Biochemist: How does an antibody grip a surface where lysines and carboxylates lie right beside hydrophobic strands? Covering the greasy part means accommodating those charges too. That is the problem posed by this cupin domain protein from Planctomycetia.

Target: MAINHAPPAEIIHLQPLGAQIGSLKTHTLFKTDVMEAIRLVLPAGKQIAEHKAPGEITVQCLEGCVKFSVGETTHEMTAGDLLYLEAAQPHAVEALTDSSVLVTLILNKTH

Starting antibody Fv: VH: QVQLVQSGAEVKKPGASVKVSCKAFGYTFTSSAIHWVRQAPGQGLEWVGWIRPDNGNTNYAQKFQGRVTMTRDTSISTAYMELSRLRSDDTAVYYCARATSGWQALDIWGQGTMVTVSS VL: DIQMTQSPSSVSASVGDRVTIACRASESILLGLNWYQQRPGKAPQLLIYAAFILESGVPSRFSGSGSGTDFTLTINSLQPEDFATYYCQQGDDGRSTFGGGTKLEIK

This is the structural model for those sequences.
Amino acid sequence: MAINHAPPAEIIHLQPLGAQIGSLKTHTLFKTDVMEAIRLVLPAGKQIAEHKAPGEITVQCLEGCVKFSVGETTHEMTAGDLLYLEAAQPHAVEALTDSSVLVTLILNKTH
Amino acid sequence: QVQLVQSGAEVKKPGASVKVSCKAFGYTFTSSAIHWVRQAPGQGLEWVGWIRPDNGNTNYAQKFQGRVTMTRDTSISTAYMELSRLRSDDTAVYYCARATSGWQALDIWGQGTMVTVSS
Amino acid sequence: DIQMTQSPSSVSASVGDRVTIACRASESILLGLNWYQQRPGKAPQLLIYAAFILESGVPSRFSGSGSGTDFTLTINSLQPEDFATYYCQQGDDGRSTFGGGTKLEIK
């Protein structure tokens, strides 16, 4: 199944994916010149190695449980939990259960 | 809709120059770098360089340093690539592509411009 | 410049097969690795960015993984439209480099 970017002013449904966690992949919900929204689709045990985002991000757990690591600190996030990071702050993610996570990225002009 | 539209095919002799244009539609031209990527017949993709349309800054692959010049005209949302002292091995399709500002991925590509260099 | 080594250079497969394509960077690039599909006679199209994020309209049978120096593109349950050439590209550190490409052919 392919997922297109949502047009402006159209609803994006972010209800839990449930069993679809096994069949969907991490994808972009929308992308503009200044922001991007991504749904991370993380089957249990899936890891995203330490990396940096190119702008400030919010991270909101939509379902399941993820370990979110920032430097030496590790958070367990469940549905409804939200945090934000400054640009270039190293972080990593591990799904402890089947999970999905909304990431909203604010893109600073860096050119 | 977001797109990049390039100028038409060119046939040149060795030693000449070529200038390819790339006009942007449907997005803010100055918000994203424009990359140039070429592909010789039957070969892979080769990065030529990029230009930042907001300030005109460029970065060229070492192979093209001294032969390529990238410019832009923000009033008509157009980027240009000029390659000088052409050789037969410069025969290729030349693409422009928009880089996403966050991940430097090339998400929109022009249709390509065939440049043929023959004696 | 960072060199990208892509393997295999070609692979033959059947519809329904699972295919994995590898890309190795000469030095660590965090998740600054992107994947493109190019069908014959067409411009490349972005498939995956930031190593694992599917671009708009890309089917979920495509996936990316890896970090640092070793990255893979996986296509599950190949479809007829997937027979194309695939390229990895790094965009880290203000320059860009493509892998040599992997041609996926129908067996």

Structural biologist: Every structure and effect here comes from a prediction model, with no binding measured. H: and L: mark the antibody's heavy and light chains, each numbered sequentially; unprefixed residues are the target's.

Initially, H:Trp103 in CDR-H3 rests against Pro54 and Leu105 and hydrogen-bonds to Glu36. Framework residue L:Tyr49 bonds to Thr28 and Glu36, CDR-L2 runs along Lys25 and Thr26, and both H:Asp107 and L:Glu55 form salt bridges with Lys31. Each step is compared with the baseline, the best design so far.

Biochemist: Which direction does binding move with H:S31R/L:L30F/L:G32V/L:D93N?

Structural biologist: Nowhere; predicted binding stays about flat. In CDR-H1, H:Arg31 lies against Asp33 as serine did, without a salt bridge. L:Phe30 in CDR-L1 meets His51 where leucine met Lys52, and the other two positions make no lasting contact. The baseline stays.

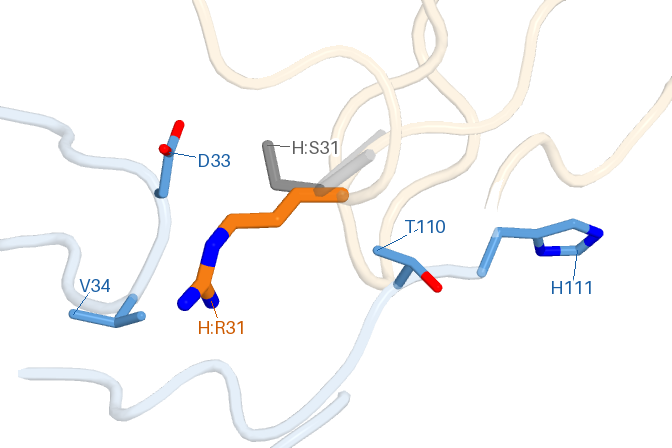
H:S31R near Asp33 and His111, with the old side chain gray, the new one orange and target residues blue. Throughout, dashed lines are the polar contacts of just the one model drawn; the discussion ignores those that don't recur across predictions.

Biochemist: Choose one label for H:W103Y/L:E55Q: beneficial, detrimental, or neutral.

Structural biologist: Detrimental, by prediction. Tyrosine offers Pro54 and Leu105 a smaller ring, and glutamine lacks the charge that paired with Lys31. The variant cannot be placed reliably, so these explanations are inferences from the old contacts.

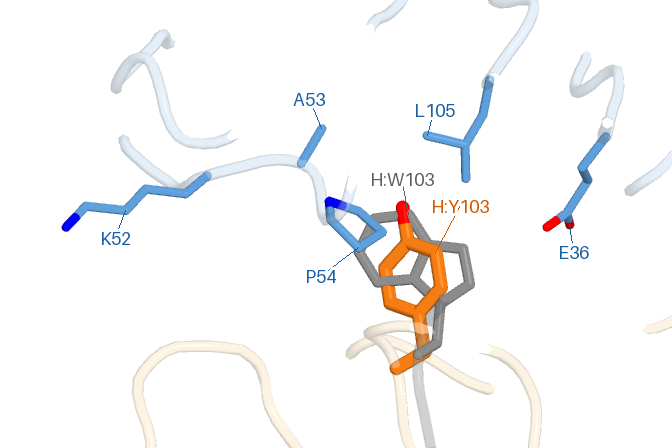
H:W103Y with Glu36, Pro54 and Leu105.

Biochemist: How does H:A105Y/L:L54Y alter the interaction?

Structural biologist: The modelled interaction is enhanced. H:Tyr105 in CDR-H3 hydrogen-bonds to Lys31, where alanine had no stable contact. L:Tyr54 keeps leucine's contact with Lys25 and its backbone pairing with Thr26. L:Glu55 gains a bond to His5, while contacts from L:Ile53 to His27 and L:Ser63 to Lys25 disappear. Tyrosine's longer reach toward Lys31 may help, but neither substitution is isolated. Both enter the baseline.

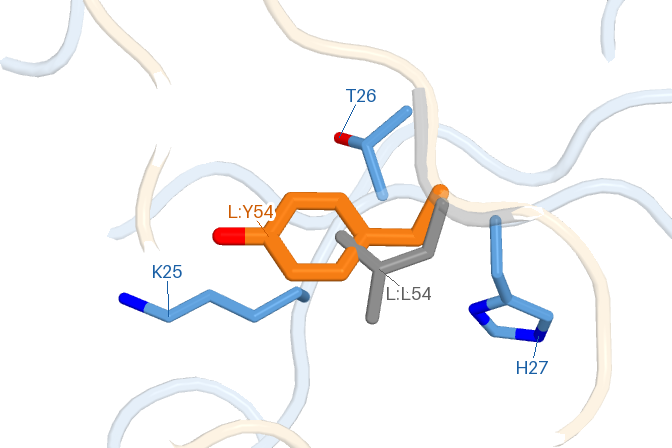
L:L54Y beside Lys25, Thr26 and His27.

Biochemist: Is binding increased, decreased, or unchanged with H:T28H/H:G102W/H:W103Q/L:Y54N?

Structural biologist: Decreased, the model predicts, and the binding geometry is uncertain. The threonine bonded to Asp33 goes, as do the rings against Pro54 and Lys25. Tryptophan at H:102, where glycine only grazed Pro54 and Leu107, apparently fails to compensate.

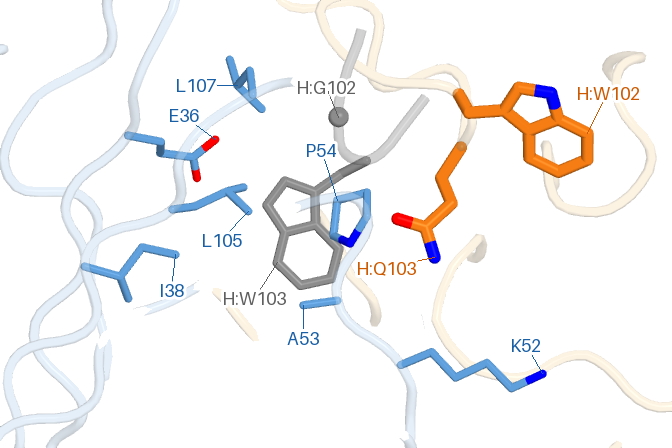
H:W103Q/H:G102W overlaid on the baseline pose near Glu36, Pro54 and Leu107.

Biochemist: Which way does binding go with H:A33D/H:Q104E/L:Y54L/L:G91D?

Structural biologist: Downward, in the prediction. The antibody sits differently, with L:54 leaving Lys25 and Thr26 for a backbone bond to Lys46. None of the new carboxylates finds a steady target partner. Their added charge may disfavor the old arrangement, which accommodated L:Leu54 in the starting design.

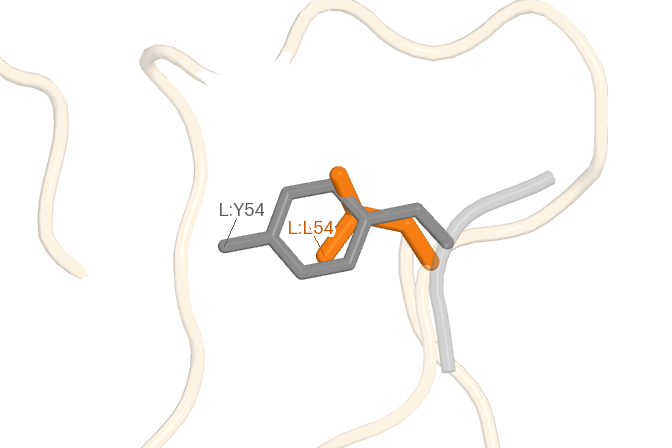
L:Y54L, with the old binder laid onto the new pose and no target residue near enough to draw.

Biochemist: Is H:T30A/H:Y105V/L:I53L/L:S56R beneficial, detrimental, or neutral?

Structural biologist: Strongly detrimental, as computed, with no dependable placement. Valine cannot reproduce tyrosine's hydrogen bond to Lys31. Leucine changes the shape facing Ile38, and arginine may crowd the space serine occupied by His5. H:Thr30 had no regular contact to lose.

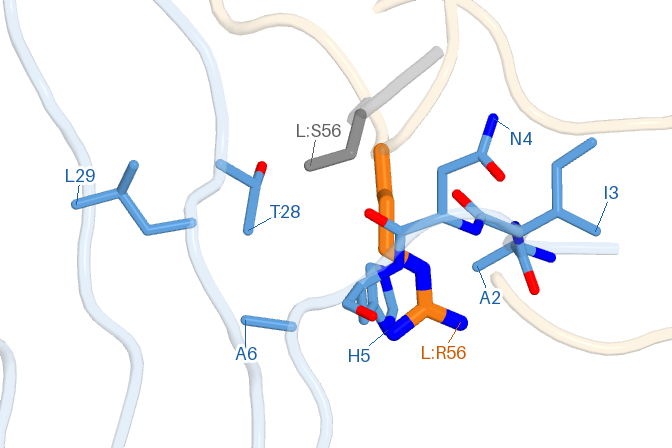
L:S56R overlaid on the baseline pose near Ile3, Asn4 and His5.

Biochemist: What does H:W103L/H:Y105Q do to the interaction?

Structural biologist: The predicted interaction is greatly diminished. CDR-H3 gives up the aromatics that engaged Glu36, Pro54, Leu105 and Lys31. Leucine is hydrophobic but lacks the indole's broad face and NH donor. That may matter, though the new contacts are too uncertain to read.

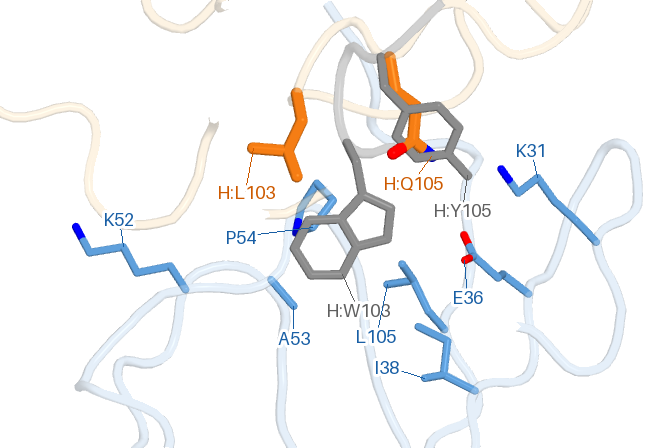
H:W103L/H:Y105Q with Lys31, Glu36, Pro54 and Leu105.

Biochemist: Classify the effect of H:S31N/H:R52K/L:F52S/L:Y54L on binding.

Structural biologist: Sharply decreased in the model, which settles on no clear pose. H:Ser31 only brushed Asp33, and H:Arg52 has no steady contact in this baseline. I suspect CDR-L2 more: serine cannot cover Thr26 and Ile48 as L:Phe52 did, and the ring beside Lys25 goes too.

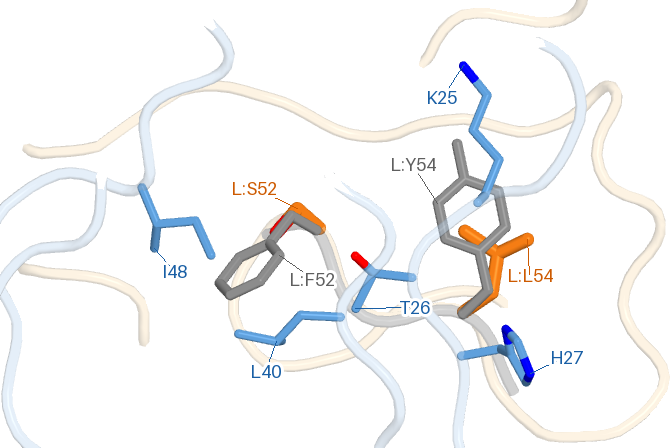
L:Y54L/L:F52S overlaid on the baseline pose near Lys25, Thr26 and Ile48.

Biochemist: Where does binding move with H:Y27M/H:S31G/H:W103Y/L:Y54R?

Structural biologist: Far downward, by prediction, leaving no trustworthy structure. Both CDR-H1 positions had only glancing contact with Asp33. Likelier causes are the smaller ring against Pro54 and Leu105, and a positive arginine introduced beside Lys25.

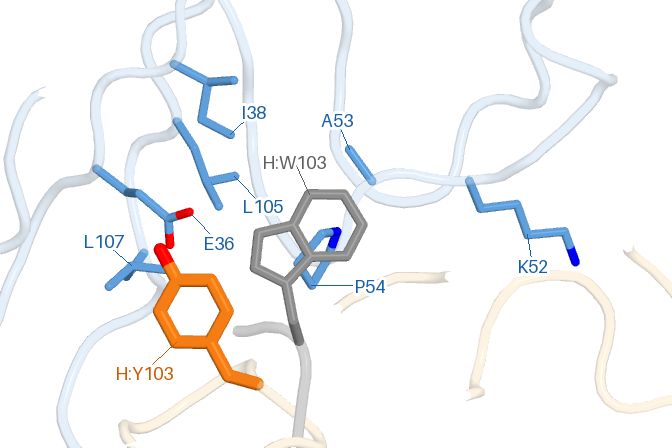
H:W103Y overlaid on the baseline pose near Glu36, Ile38, Pro54 and Leu105.

Biochemist: Which label fits H:S31M/L:E55M/L:G91L/L:D93N?

Structural biologist: Beneficial, with a large predicted gain. H:Met31 lies more fully against Asp33 than serine did. L:Met55 gives up glutamate's bonds to Lys31 and His5 and just grazes Ile3, while the CDR-L3 substitutions make no persistent contact.

Elsewhere, H:Thr100 settles against Lys31, and H:Ser101 hydrogen-bonds to Lys31 through its own backbone and also to the backbone of Thr32. Hydrogen bonds from H:Thr28, H:Trp103 and H:Tyr105 are lost. A better-seated CDR-H3 may outweigh those losses, but no single substitution can take the credit. All four join the baseline.

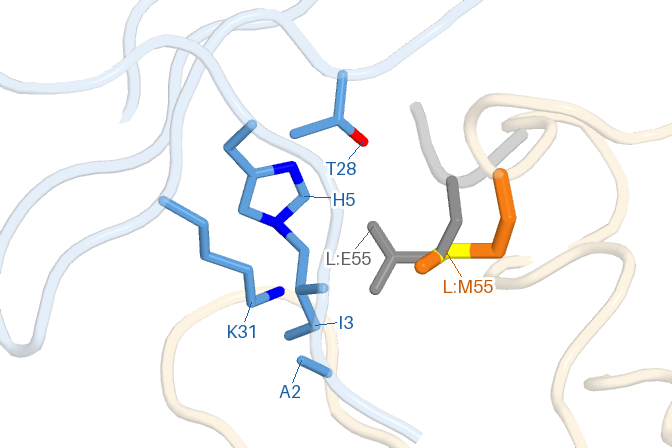
L:E55M with Ile3, His5 and Lys31.

Biochemist: State how H:M31R/L:Y54L/L:M55E/L:L91G alters the interaction.

Structural biologist: The computed interaction is diminished. H:Arg31 bonds to the backbones of Asp33 and Leu107, L:Leu54 keeps tyrosine's contacts, and L:Glu55 regains its salt bridge. The heavy-chain bonds just lost also return. But the pose shifts, and H:Ser101 lets go of Lys31, Thr32 and Asp33. That suggests the loop's seating matters more than accumulating polar bonds. The baseline stands.

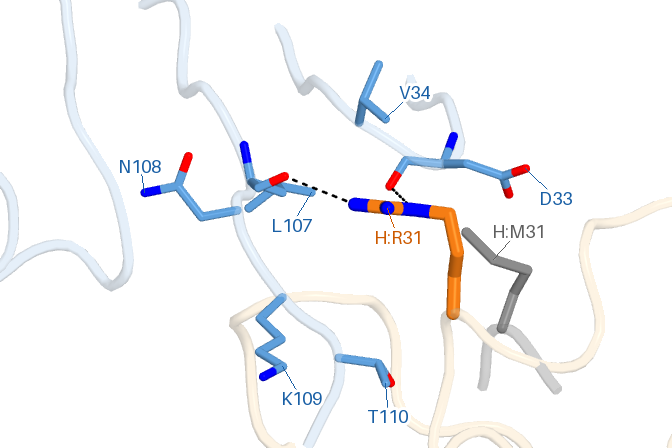
H:M31R near Asp33, Val34 and Leu107.

Biochemist: Does H:M31R/H:L106F/L:G32V/L:D92I increase binding, decrease it, or leave it unchanged?

Structural biologist: Predicted binding increases. H:Arg31 keeps methionine's contact with Asp33 and adds a salt bridge. H:Tyr105 now leans on Lys31, while L:Leu30 leaves His51. The other three substitutions have no stable target contact, though they might shape the loops. Arginine at H:31 also appeared in the flat first step and the unfavorable previous one, so any benefit seems to depend on context. All four are carried forward.

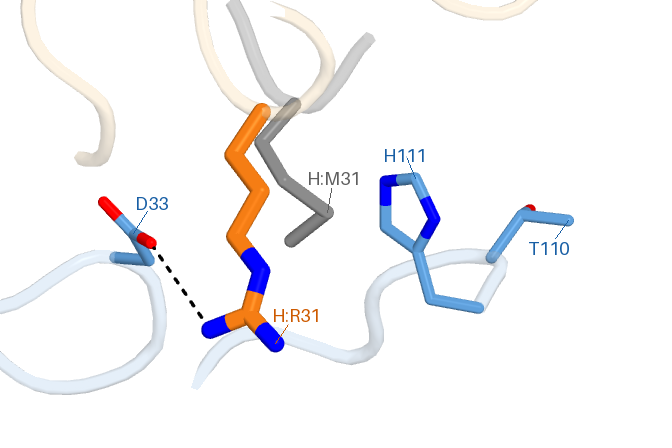
H:M31R with Asp33, Thr110 and His111.

Biochemist: Which direction does binding take with H:R31S/H:S101Y/H:W103Y/L:L30K?

Structural biologist: Steeply downward, as modelled. H:Ser31 loses Asp33, and H:Tyr101 trades Asp33 for Lys109. H:Tyr103 still touches Ile38, Pro54 and Leu105, but no longer Glu36 or Ala53. L:Lys30 leaves Lys52, perhaps through charge repulsion, and only skims Glu50. Several anchors seem to loosen together.

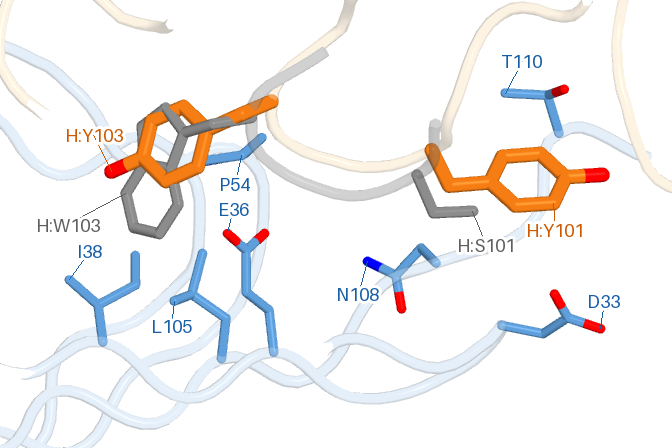
H:W103Y/H:S101Y with Asp33, Glu36, Pro54 and Leu105.

Biochemist: Choose a label for H:R31D/H:S101L/H:G102A/L:Y54L.

Structural biologist: Severely detrimental in the prediction, with the pose unresolved. Aspartate would face Asp33 with a like charge, and leucine removes the H:Ser101 hydroxyl nearby. Alanine may crowd the spot where H:Gly102 passes Glu36, Pro54 and Leu107. Leucine at L:54 has kept the Thr26 pairing before, so it is a weaker suspect.

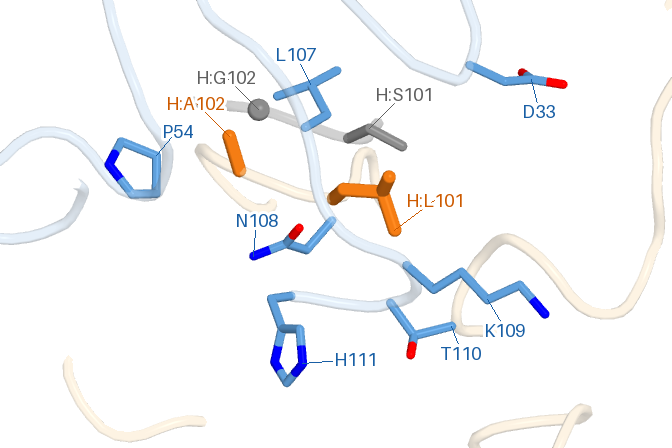
H:S101L/H:G102A near Asp33, Pro54 and Leu107.

Biochemist: How is the interaction affected by H:S101K/H:W103M/H:Y105Q/L:Y49T?

Structural biologist: It is expected to be much diminished. Both aromatics against Glu36 are replaced, as is the one against Lys31, and a lysine arrives near Lys31's own positive charge. Threonine is probably too short to span Thr28 and Glu36. No credible pose emerges to distinguish these explanations.

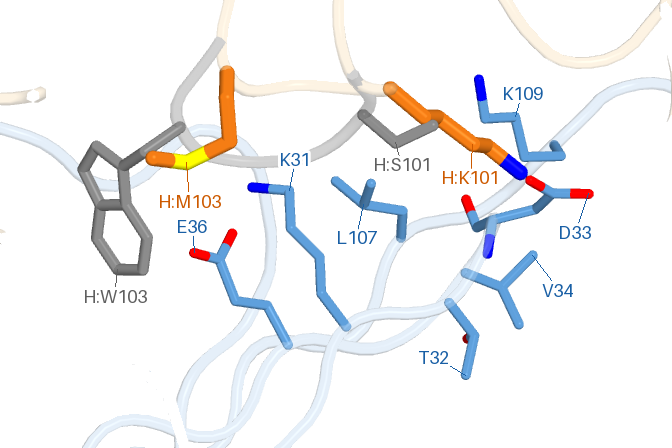
H:W103M/H:S101K overlaid on the baseline pose near Lys31, Asp33 and Glu36.

Biochemist: How would you classify binding with H:T100Y/L:F52M?

Structural biologist: Greatly decreased, by prediction. H:Tyr100 keeps threonine's Lys31 contact and adds Thr32 and Leu107; H:Asp107 gains a salt bridge to Lys31, and H:Trp103 a bond to Glu36. Yet the backbones of H:Ser101 and H:Trp103 release Lys31, H:Ser101 loses its bond to Asp33, and positive H:Arg98 ends up near Lys31. L:Met52 retains Ile48 but loses Thr26 and Leu40. Either a disturbed CDR-H3 or the missing phenyl ring could be responsible.

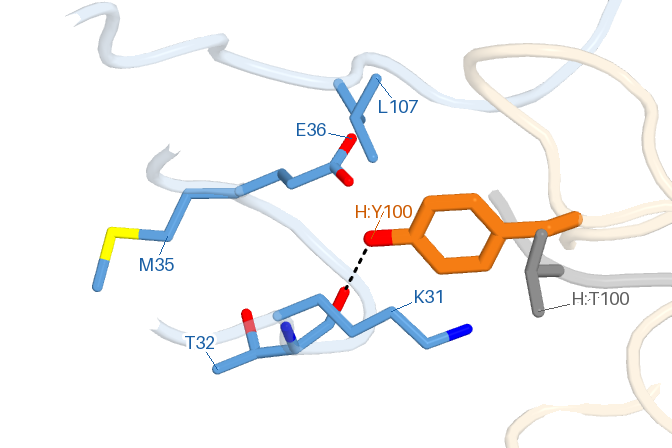
H:T100Y with Lys31, Thr32 and Leu107.

Biochemist: Which way does H:T100S/L:L31I/L:Y49K/L:S56Y move binding?

Structural biologist: Far downward, the model says. L:Lys49 forms a salt bridge with Glu36 but forfeits tyrosine's ring contact and its bond to Thr28. H:Ser100 bonds to Lys31, while H:Trp103 loses its backbone bonds to Lys31 and Glu36. L:Ile31 drops Ala49, and L:Tyr56 touches Ile3 and Asn4 without serine's hydrogen bonds. Charges are costly to strip of water, so the new ion pair may repay little of this.

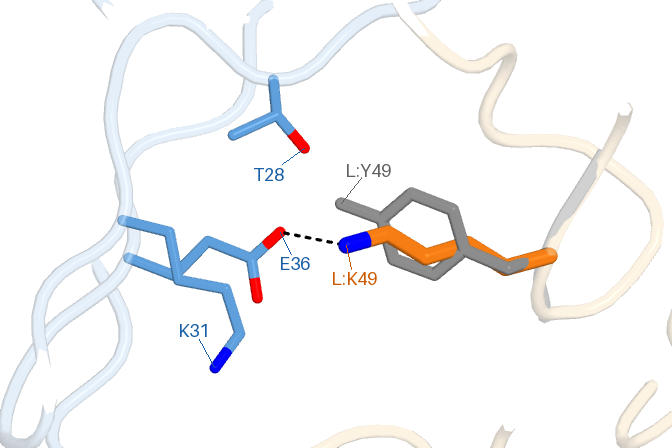
L:Y49K with Thr28, Lys31 and Glu36.

Biochemist: Which design comes out best overall?

Structural biologist: The baseline from step twelve, with a confidently modelled interface and far better predicted binding than the start. It carries H:S31R/H:A105Y/H:L106F and L:G32V/L:L54Y/L:E55M/L:G91L/L:D92I/L:D93N.

Its sequence: VH: QVQLVQSGAEVKKPGASVKVSCKAFGYTFTRSAIHWVRQAPGQGLEWVGWIRPDNGNTNYAQKFQGRVTMTRDTSISTAYMELSRLRSDDTAVYYCARATSGWQYFDIWGQGTMVTVSS VL: DIQMTQSPSSVSASVGDRVTIACRASESILLVLNWYQQRPGKAPQLLIYAAFIYMSGVPSRFSGSGSGTDFTLTINSLQPEDFATYYCQQLINGRSTFGGGTKLEIK

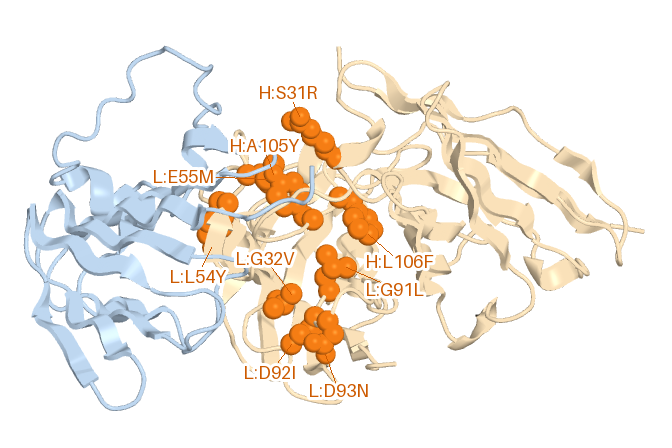
The final complex, with the target pale blue, the binder pale orange and side chains that differ from the start as orange spheres.

Biochemist: So what does this target want from a binder?

Structural biologist: Substitutions always come in groups here, so each preference is an inference. The predictions favor tryptophan at H:103 over Ile38, Ala53, Pro54 and Leu105, preceded by small residues, H:Thr100, H:Ser101 and H:Gly102, with the loop's backbone bonding to Lys31 and Glu36. They favor H:Tyr105 against Lys31, and H:Arg31 when it can pair with Asp33.

On the light chain, they favor L:Tyr49 spanning Thr28 and Glu36, hydrophobic L:Phe52 and L:Ile53 on the strands, L:Tyr54 along Lys25 and Thr26, and small, polar L:Ser56 by the target's N-terminus. They disfavor sets that shrink these aromatics, add bulk at H:100 to H:102, or put like charges together. An extra salt bridge appears a poor trade when CDR-H3 loses its backbone hold on Lys31.